Client: The target is a four helix bundle protein from Bacteroidota, possibly a single domain of it: MYTYPFEKLDVWQLARKFRKDIYDLVNLFPREELFGLTSQIKRSASSIGDNISEGSARLTNKDRAHFYVIAYSSAIETINHLIGALDLRYITEEQYLRLRQKLEELTNKINALHKAQFKTI

The starting design is a 68-residue minibinder: MSDEEIERGFERTLRLAKRYARSPEARRLVSQAEIGFRIAQENDDDDIFEKAVDLLIEALMHVIRQGR

A model of the two together, with the target as the first chain:
């Protein structure tokens, strides 16, 4: 069985794993955050992989740039939510720094994908 | 995808970058990306737009790395 091209991308696999890490993390959040911080961080973390897959399927540099820009902005939103979780003591500084480092790795690979696709295929 | 959708996505991301950019380097890159975007719009120039995108992405990388 053939897989879709984005499934073979290291960056998409990292985004997939990061999303799961975030979904596991929010189990520590109090119930009153279910439609607040929990919902917000799940959405922003999911958007990273969603926009990587969308951008990887586009044919023009301009279309790809749109989706990769959104993936980057979703990463920033996720950092903001992680800082909020740290400030509210829902997560430890160790958890925050670990997830921050994974997100930095993920965004570096999005940039690498962006540069590779803007070169001749 | 229409140029209007692409431009709205860029503008939304630019607003986020302005909100979270703290370092002088990130702020400078955001400003340069905005200027480049306006020039690209005025001239209907996709090459300048792509340069503005590169500047915005670099600014966002600084935001992520600084952690502040």
């Amino acid at each position: 069985m053939y897989t879709y091209p984005f499934e073979k991308l290291d960056v998409w696999q990292l985004a997939r794993k990061f999303r799961k890490d975030i979904y596991d993390l929010v189990n520590l959040f109090p119930r009153e955050e279910l439609f607040g911080l929990t919902s917000q961080i799940k959405r922003s973390a999911s958007s990273i992989g969603d926009n990587i897959s969308e951008g990887s399927a586009r044919l023009t540099n301009k279309d790809r740039a749109h989706f990769y820009v959104i993936a980057y902005s979703s990463a920033i939103e996720t950092i903001n939510h992680l800082i909020g979780a740290l400030d509210l003591r829902y997560i430890t500084e160790e958890q925050y720094l670990r997830l921050r480092q994974k997100l930095e790795e993920l965004t570096n690979k999005i940039n690498a994908l962006h540069k590779a696709q803007f070169k001749t295929i | 995808m229409s140029d209007e959708e692409i431009e709205r996505g860029f503008e939304r991301t630019l607003r986020l970058a302005k909100r979270y950019a703290r370092s002088p380097e990130a702020r400078r890159l955001v400003s340069q990306a905005e200027i480049g975007f306006r020039i690209a719009q005025e001239n209907d120039d996709d090459d300048i737009f792509e340069k503005a995108v590169d500047l915005l992405i670099e600014a966002l990388m600084h935001v992520i790395r600084q952690g502040r």

How does it sit?

Consultant: Every structure and outcome here is a computed prediction, with no binding measurement behind it. The binder lays helices 1 and 3 against the target, leaving helix 2 without steady contact. On helix 3, Ile57, Leu60, Met61 and Ile64 cover a largely hydrophobic strip around target Val69, Tyr72, Ile76 and Ile79. On helix 1, Thr13, Leu16 and Tyr20 run from target Val69 to Asn80. At one end, binder Asp3 and Asp46 form salt bridges with target Lys62; at the other, the binder's backbone hydrogen-bonds to target Arg100. This design is our reference until a mutant improves on it.

Client: What does Gly9Lys + Leu16Ala + Glu50Gln + Arg68Gln do?

Consultant: The predicted effect is negative. The model cannot place this mutant reliably, so only the old contacts offer clues. Binder Leu16 rests on target Ser73 and Glu77, and binder Glu50 on target Phe118. Alanine may leave a gap, while lysine at 9 may crowd target His66 and Val69.

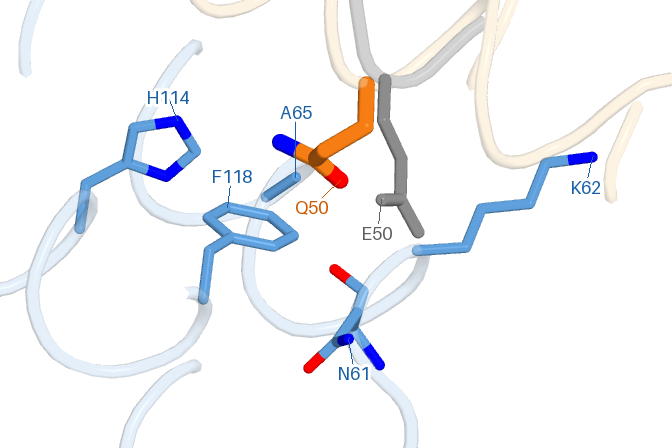
Glu50Gln near target Asn61, Lys62 and Phe118, with the old side chain gray, the new one orange and target residues blue. Only one of the repeated predictions is pictured each time, with dashes for its possible hydrogen bonds; the text counts only contacts that most of the models share.

Client: And Leu16Phe + Tyr20Lys + Val63Ile?

Consultant: It underperforms badly in silico, with no dependable pose. In the reference, binder Tyr20 lies against target Ile76 and hydrogen-bonds to Asn80. Lysine lacks that aromatic surface, but its effect cannot be separated from those of the larger side chains at 16 and 63.

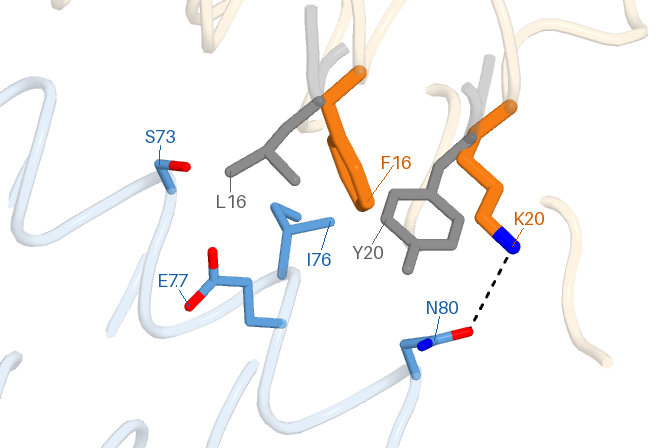
Leu16Phe and Tyr20Lys beside target Ser73, Ile76, Glu77 and Asn80.

Client: How about Met1His + Ile6Arg + Asp46Trp + Ile57Phe?

Consultant: It is less likely to bind, by the model, and its placement is uncertain. Tryptophan cannot keep binder Asp46's salt bridge to target Lys62, and arginine at 6 would put positive charge near that same lysine. Phenylalanine may also fit poorly against target Val69 and Tyr72.

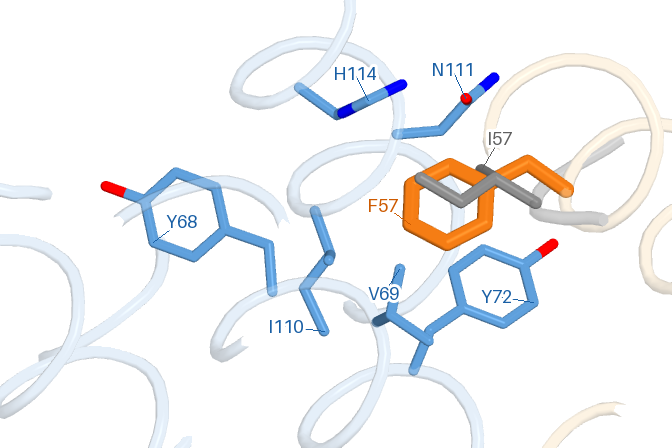
Ile57Phe among target Val69, Tyr72 and His114.

Client: What happens with Asp3Asn + Val53Met + Asp54Glu + Gln66Met?

Consultant: The set is predicted to be harmful. No clear pose emerges, but binder position 3 loses the charge that pairs with target Lys62. Longer side chains at 53 and 54 could disturb helix 3's packing on target Ala65 and its hydrogen bond to target His114.

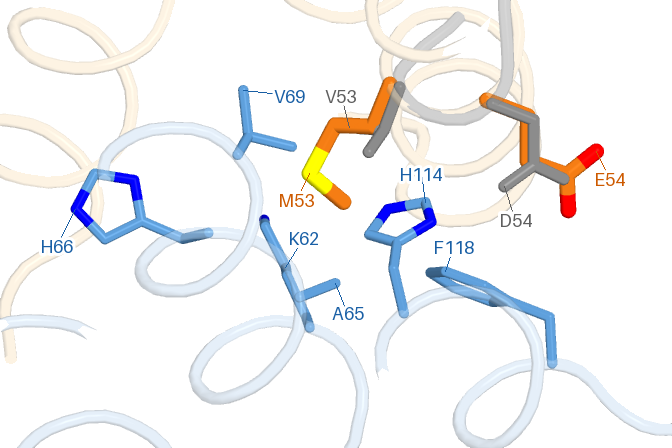
Val53Met and Asp54Glu near target Ala65, His114 and Phe118.

Client: And Ile6Leu + Glu50Arg + Met61Asp + Gly67Ala?

Consultant: This mutant underperforms in silico and finds no settled position. Binder Met61 normally lies against target Tyr72 and Asn111, where a short, charged aspartate seems a poor substitute, though the other mutations may contribute.

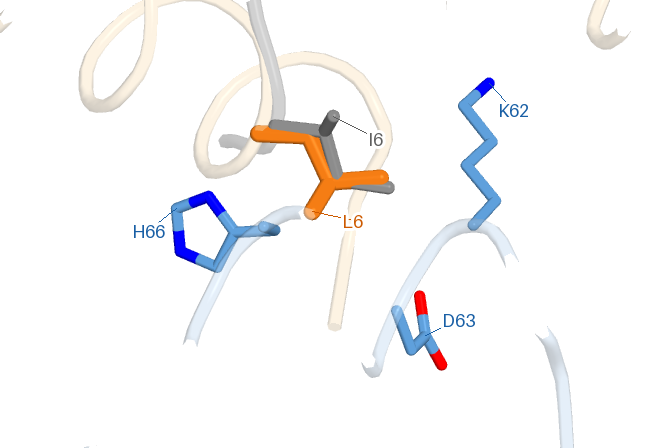
Ile6Leu beside target Lys62, Asp63 and His66.

Client: What about Leu16Phe + Ser31Glu?

Consultant: Its predicted effect is negative, and the pose is unreliable. Binder Ser31, on helix 2, has no steady target contact. That casts suspicion on the bulkier ring near target Ser73 and Glu77, but neither mutation is isolated.

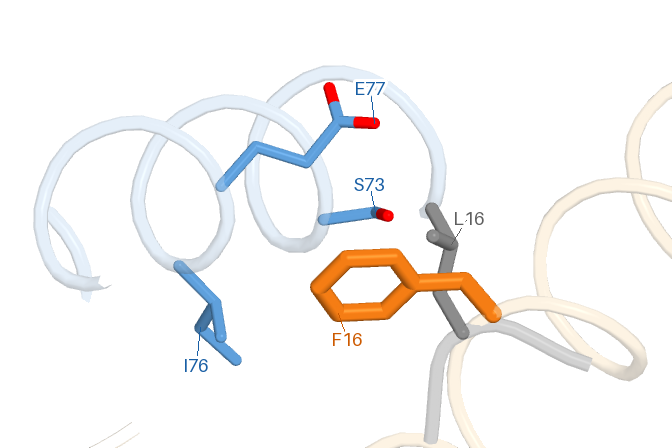
Leu16Phe facing target Ser73, Ile76 and Glu77.

Client: How does Ile39Glu + Asp47Glu fare?

Consultant: It outperforms the start in silico and becomes the reference. Neither position, on binder helices 2 and 3 respectively, steadily touches the target before or after, so the contacts do not explain the gain.

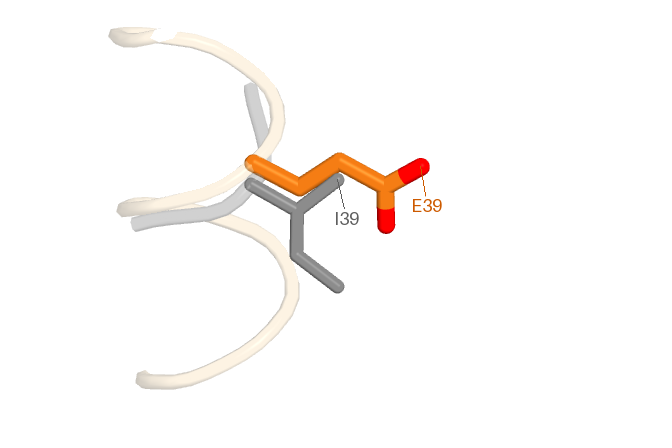
Ile39Glu, with no target residue near enough to draw.

Client: And Met1Gln + Glu5Lys + Leu16Asn + Gln66Ile?

Consultant: The model finds it much less likely to bind and cannot position it reliably. Binder Met1 covers target His66 and Phe67, while binder Leu16 covers target Ser73, Ile76 and Glu77. Polar amides at both sites plausibly give up useful hydrophobic packing.

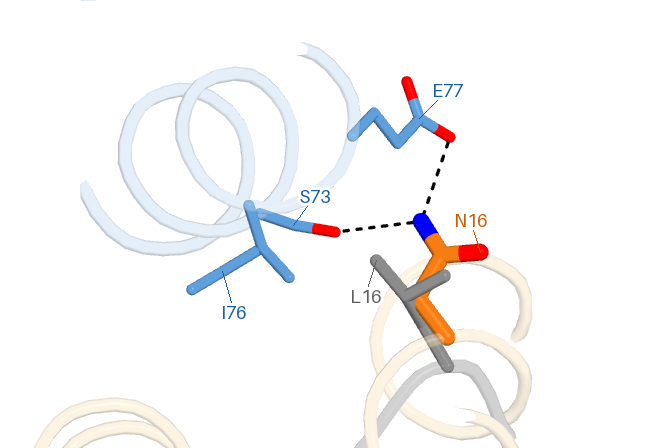
Leu16Asn beside target Ser73, Ile76 and Glu77.

Client: What comes of Glu50Asp + Ile57Thr + Gln66His?

Consultant: The predicted effect is strongly negative, leaving no trustworthy pose. Binder Ile57 fits against target Val69, Tyr72 and His114. Threonine keeps the branching but is smaller and polar, so it may underfill this central site.

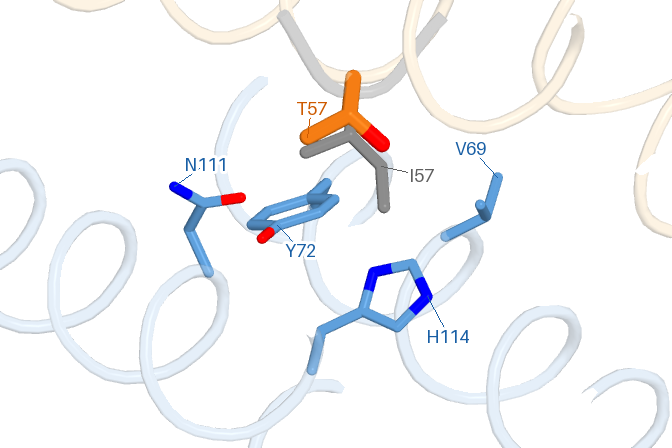
Ile57Thr among target Val69, Tyr72, Asn111 and His114.

Client: And Glu50Ser + Asp54Lys + Ile64Tyr + Arg65His?

Consultant: It is predicted to be very harmful, and its new contacts cannot be read with confidence. Binder Ile64 nestles among target Tyr72, Ile76, Ile79, Glu104 and Thr107, where tyrosine may be too large. Asp54Lys also reverses the charge of a residue that hydrogen-bonds to target His114.

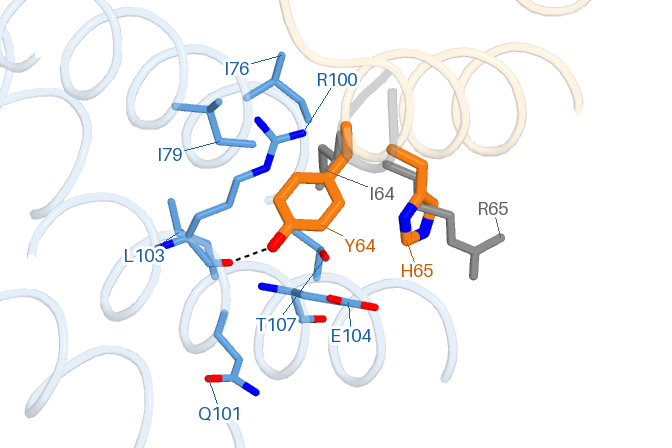
Ile64Tyr and Arg65His near target Ile76, Ile79, Arg100 and Glu104.

Client: What about Arg12Glu + Glu50Asp + Val63Ile + Arg65Ala?

Consultant: It underperforms in silico, although it keeps a defined pose. Binder residue 50 shifts from target Asn61 to Phe118, and binder Ile63 meets target Ile76 as valine does. Elsewhere, binder Asp46 stops packing against target Lys62. That loss may matter, since both replaced arginines have little or no target contact.

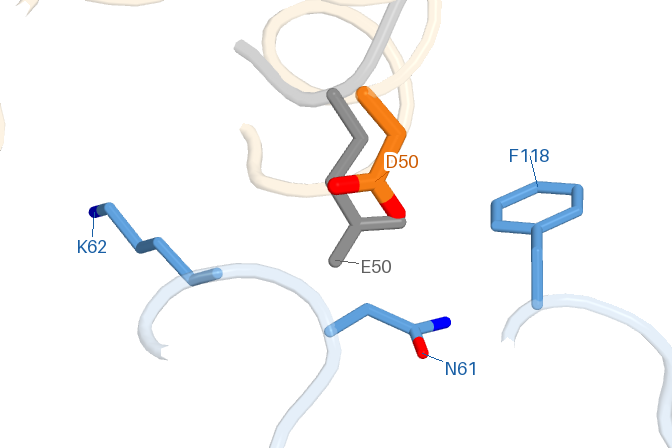
Glu50Asp near target Asn61, Lys62 and Phe118.

Client: And Glu50Arg + Ile57Tyr?

Consultant: By the model, binding is far less likely, with no convincing placement. Tyrosine may overfill binder Ile57's site against target Val69 and Tyr72. Arginine also brings positive charge near target Lys62, so either could be responsible.

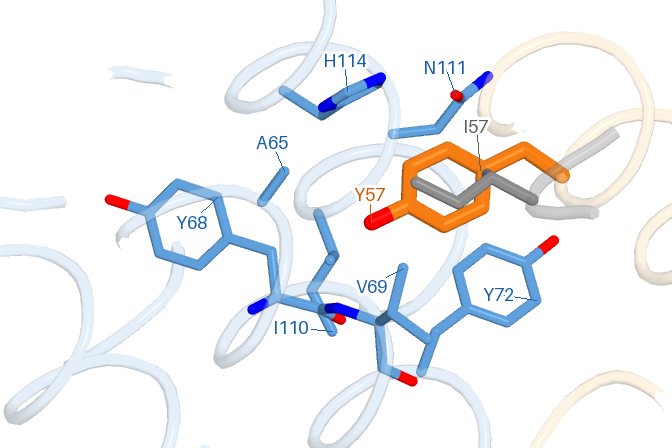
Ile57Tyr among target Val69, Tyr72 and His114.

Client: What does Thr13Val + Leu16Phe + Tyr20Lys + Asp45Ser do?

Consultant: The predicted effect is positive, and all four carry forward. Binder Val13 swaps a hydroxyl for a methyl, keeping target Val69 and Ser73 and adding Ile70, which plausibly suits this nonpolar patch. Binder Phe16 keeps target Ile76 and Glu77 but leaves Ser73. Binder Lys20 retains only the hydrogen bond to target Asn80, and Ser45, in a binder loop, has no steady contact.

Elsewhere, binder Leu56 gains target Val69 and binder Glu50 hydrogen-bonds to the backbone of target Lys62, while binder Val63 loosens from target Ile76. Leu16Phe and Tyr20Lys also occur in an earlier, much poorer mutant, so context evidently matters.

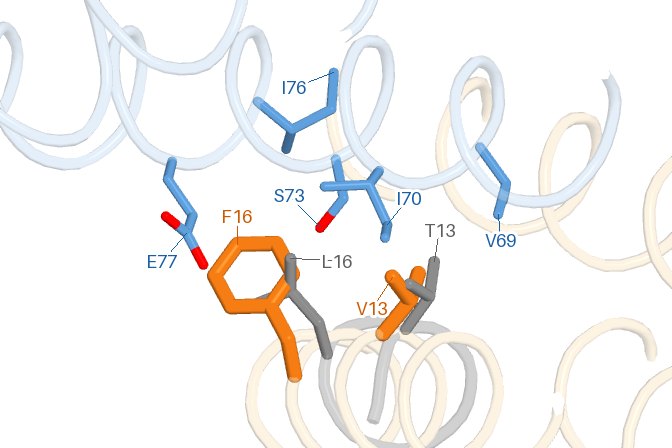
Thr13Val and Leu16Phe along target Val69, Ile70, Ser73, Ile76 and Glu77.

Client: How about Glu11Leu + Ser31Glu + Glu50Asp?

Consultant: It underperforms severely in silico, and the pose is unresolved. Binder Glu50 touches target Asn61 and Phe118 and reaches the backbone of Lys62, which the shorter aspartate might miss. Binder positions 11 and 31 lack steady target contacts, but could act through the fold.

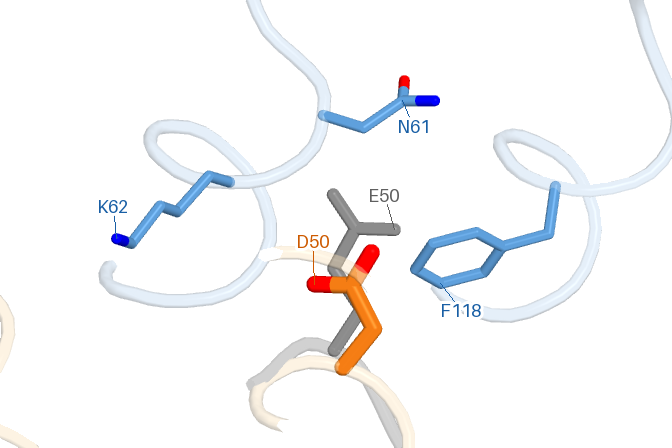
Glu50Asp beside target Asn61, Lys62 and Phe118.

Client: And Gly9Thr + Val63Ile + Gly67Pro?

Consultant: This set is predicted to be helpful and gives the new reference. Where glycine only grazes the surface, binder Thr9 packs against target His66 and Ile70 and hydrogen-bonds to the histidine. Binder Ile63 restores packing on target Ile76, while Pro67 in the binder's tail has no steady contact. Binder Met61 and Arg65 pick up target Asn108, although binder Lys20 and Glu50 lose their hydrogen bonds to target Asn80 and Lys62. Filling small gaps may explain the net gain.

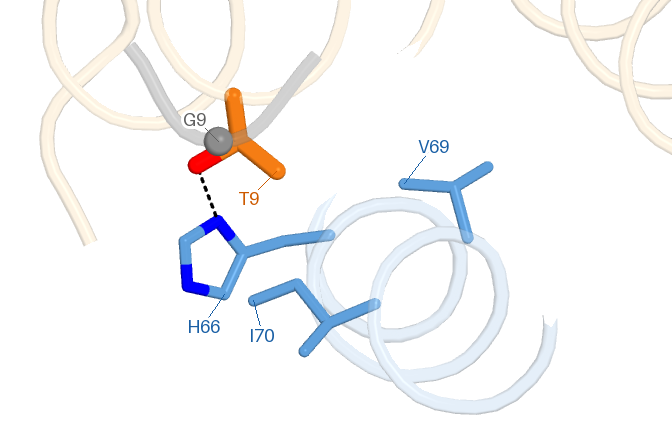
Gly9Thr facing target His66, Val69 and Ile70.

Client: What happens with Ser31Glu + Glu50Asp + His62Ala?

Consultant: It is more likely to bind, by the model, so all three are kept. The contacts do not show why. Binder Asp50 keeps target Phe118 but loses Asn61, binder Asp54 loses its hydrogen bond to target His114, and binder positions 31 and 62 stay off the interface. Still, Ser31Glu + Glu50Asp is tolerated here, suggesting that its earlier poor showing involves Glu11Leu or the different background.

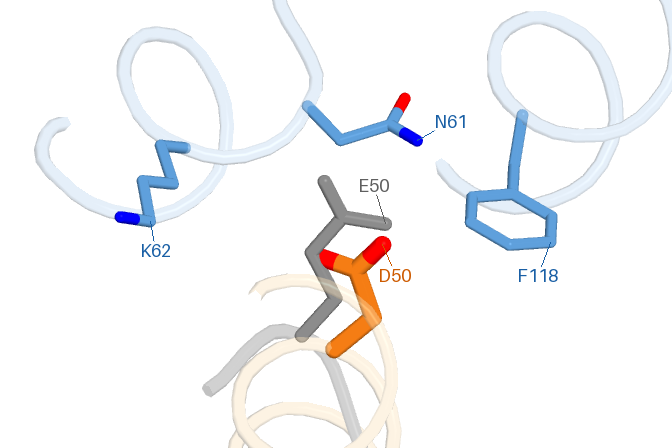
Glu50Asp with target Asn61, Lys62 and Phe118.

Client: And Phe16Leu + Gln41Arg + Glu58Ala + Ala62Glu?

Consultant: It outperforms the reference in silico and replaces it. Binder position 16 returns to leucine, keeping target Ser73 but releasing Ile76 and Glu77; the other mutated sites make no steady contact. Binder Ile6 and Phe10 gain target His66, and binder Val13 regains target Ser73. Helix 1 may be seated better, offsetting binder Asp3's lost salt bridge to target Lys62 and binder Val53's retreat from target Ala65.

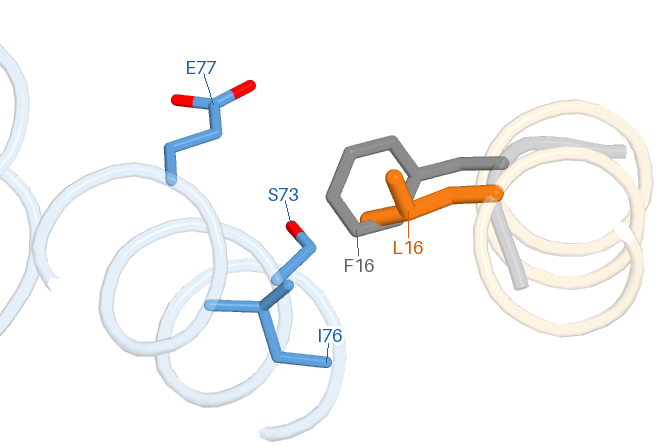
Phe16Leu beside target Ser73, Ile76 and Glu77.

Client: What about Thr9Tyr + Arg12Tyr + Lys20Leu + Ile57Glu?

Consultant: The predicted effect is sharply negative. New contacts do form: binder Tyr12 hydrogen-bonds to target Glu77, binder Leu20 rests on target Asn80, and binder Glu57 hydrogen-bonds to target His114. However, position 9 loses target His66 and position 57 loses target Tyr72. Putting a charge on the hydrophobic strip and loosening helix 1 probably cost more than the new bonds return.

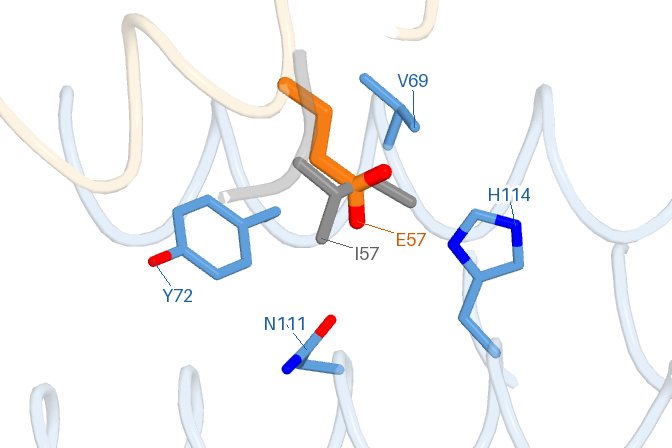
Ile57Glu among target Val69, Tyr72, Asn111 and His114.

Client: And Thr9Ile + Val53Lys + Arg65Ile?

Consultant: Together they are predicted to be very harmful, and no reliable pose results. Isoleucine side chains cannot make the hydrogen bonds from binder Thr9 to target His66 or from binder Arg65 to target Asn108. Lysine also introduces bulk and charge beside target Ala65. Any of these could contribute.

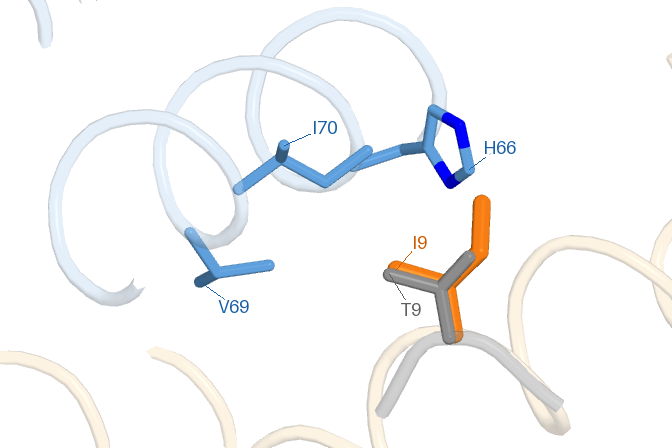
Thr9Ile, laid onto the earlier design's pose, near target His66, Val69 and Ile70.

Client: Which design comes out best overall?

Consultant: The reference produced by Phe16Leu + Gln41Arg + Glu58Ala + Ala62Glu. It far outperforms the start in silico and has a confidently predicted interface. Its sequence is: MSDEEIERTFERVLRLAKRKARSPEARRLVEQAEIGFREARENDSDEIFDKAVDLLIAALMEIIRQPR

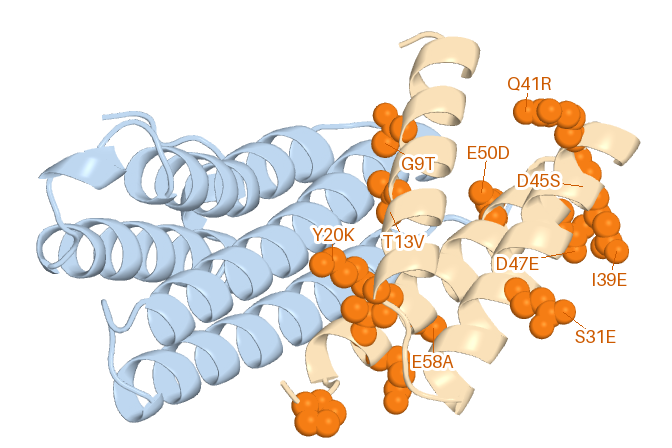
The final complex, with the target pale blue, the binder pale orange and side chains that differ from the start as orange spheres.

Client: So what does this target want from a binder?

Consultant: The predictions favor an aliphatic face on helix 3, with binder Ile57, Leu60, Met61, Ile63 and Ile64 covering target Val69, Tyr72, Ile76 and Ile79. On helix 1, they favor a small hydrogen-bonding Thr9 at target His66, flanked by hydrophobic binder Ile6, Phe10 and Val13, with leucine or, in some backgrounds, phenylalanine at 16. Polar contacts frame this core: binder Asp46 pairs with target Lys62, binder Arg65 with target Asn108, and binder Arg68 with target Glu93, while the binder's backbone meets target Arg100.

They disfavor mutants with aromatic, polar or charged replacements at binder position 57, tyrosine at 64, aspartate at 61, small or polar residues at 16, or larger residues than threonine at 9. These mutations all come in combinations, and some gains arise away from the interface, so each preference remains an inference.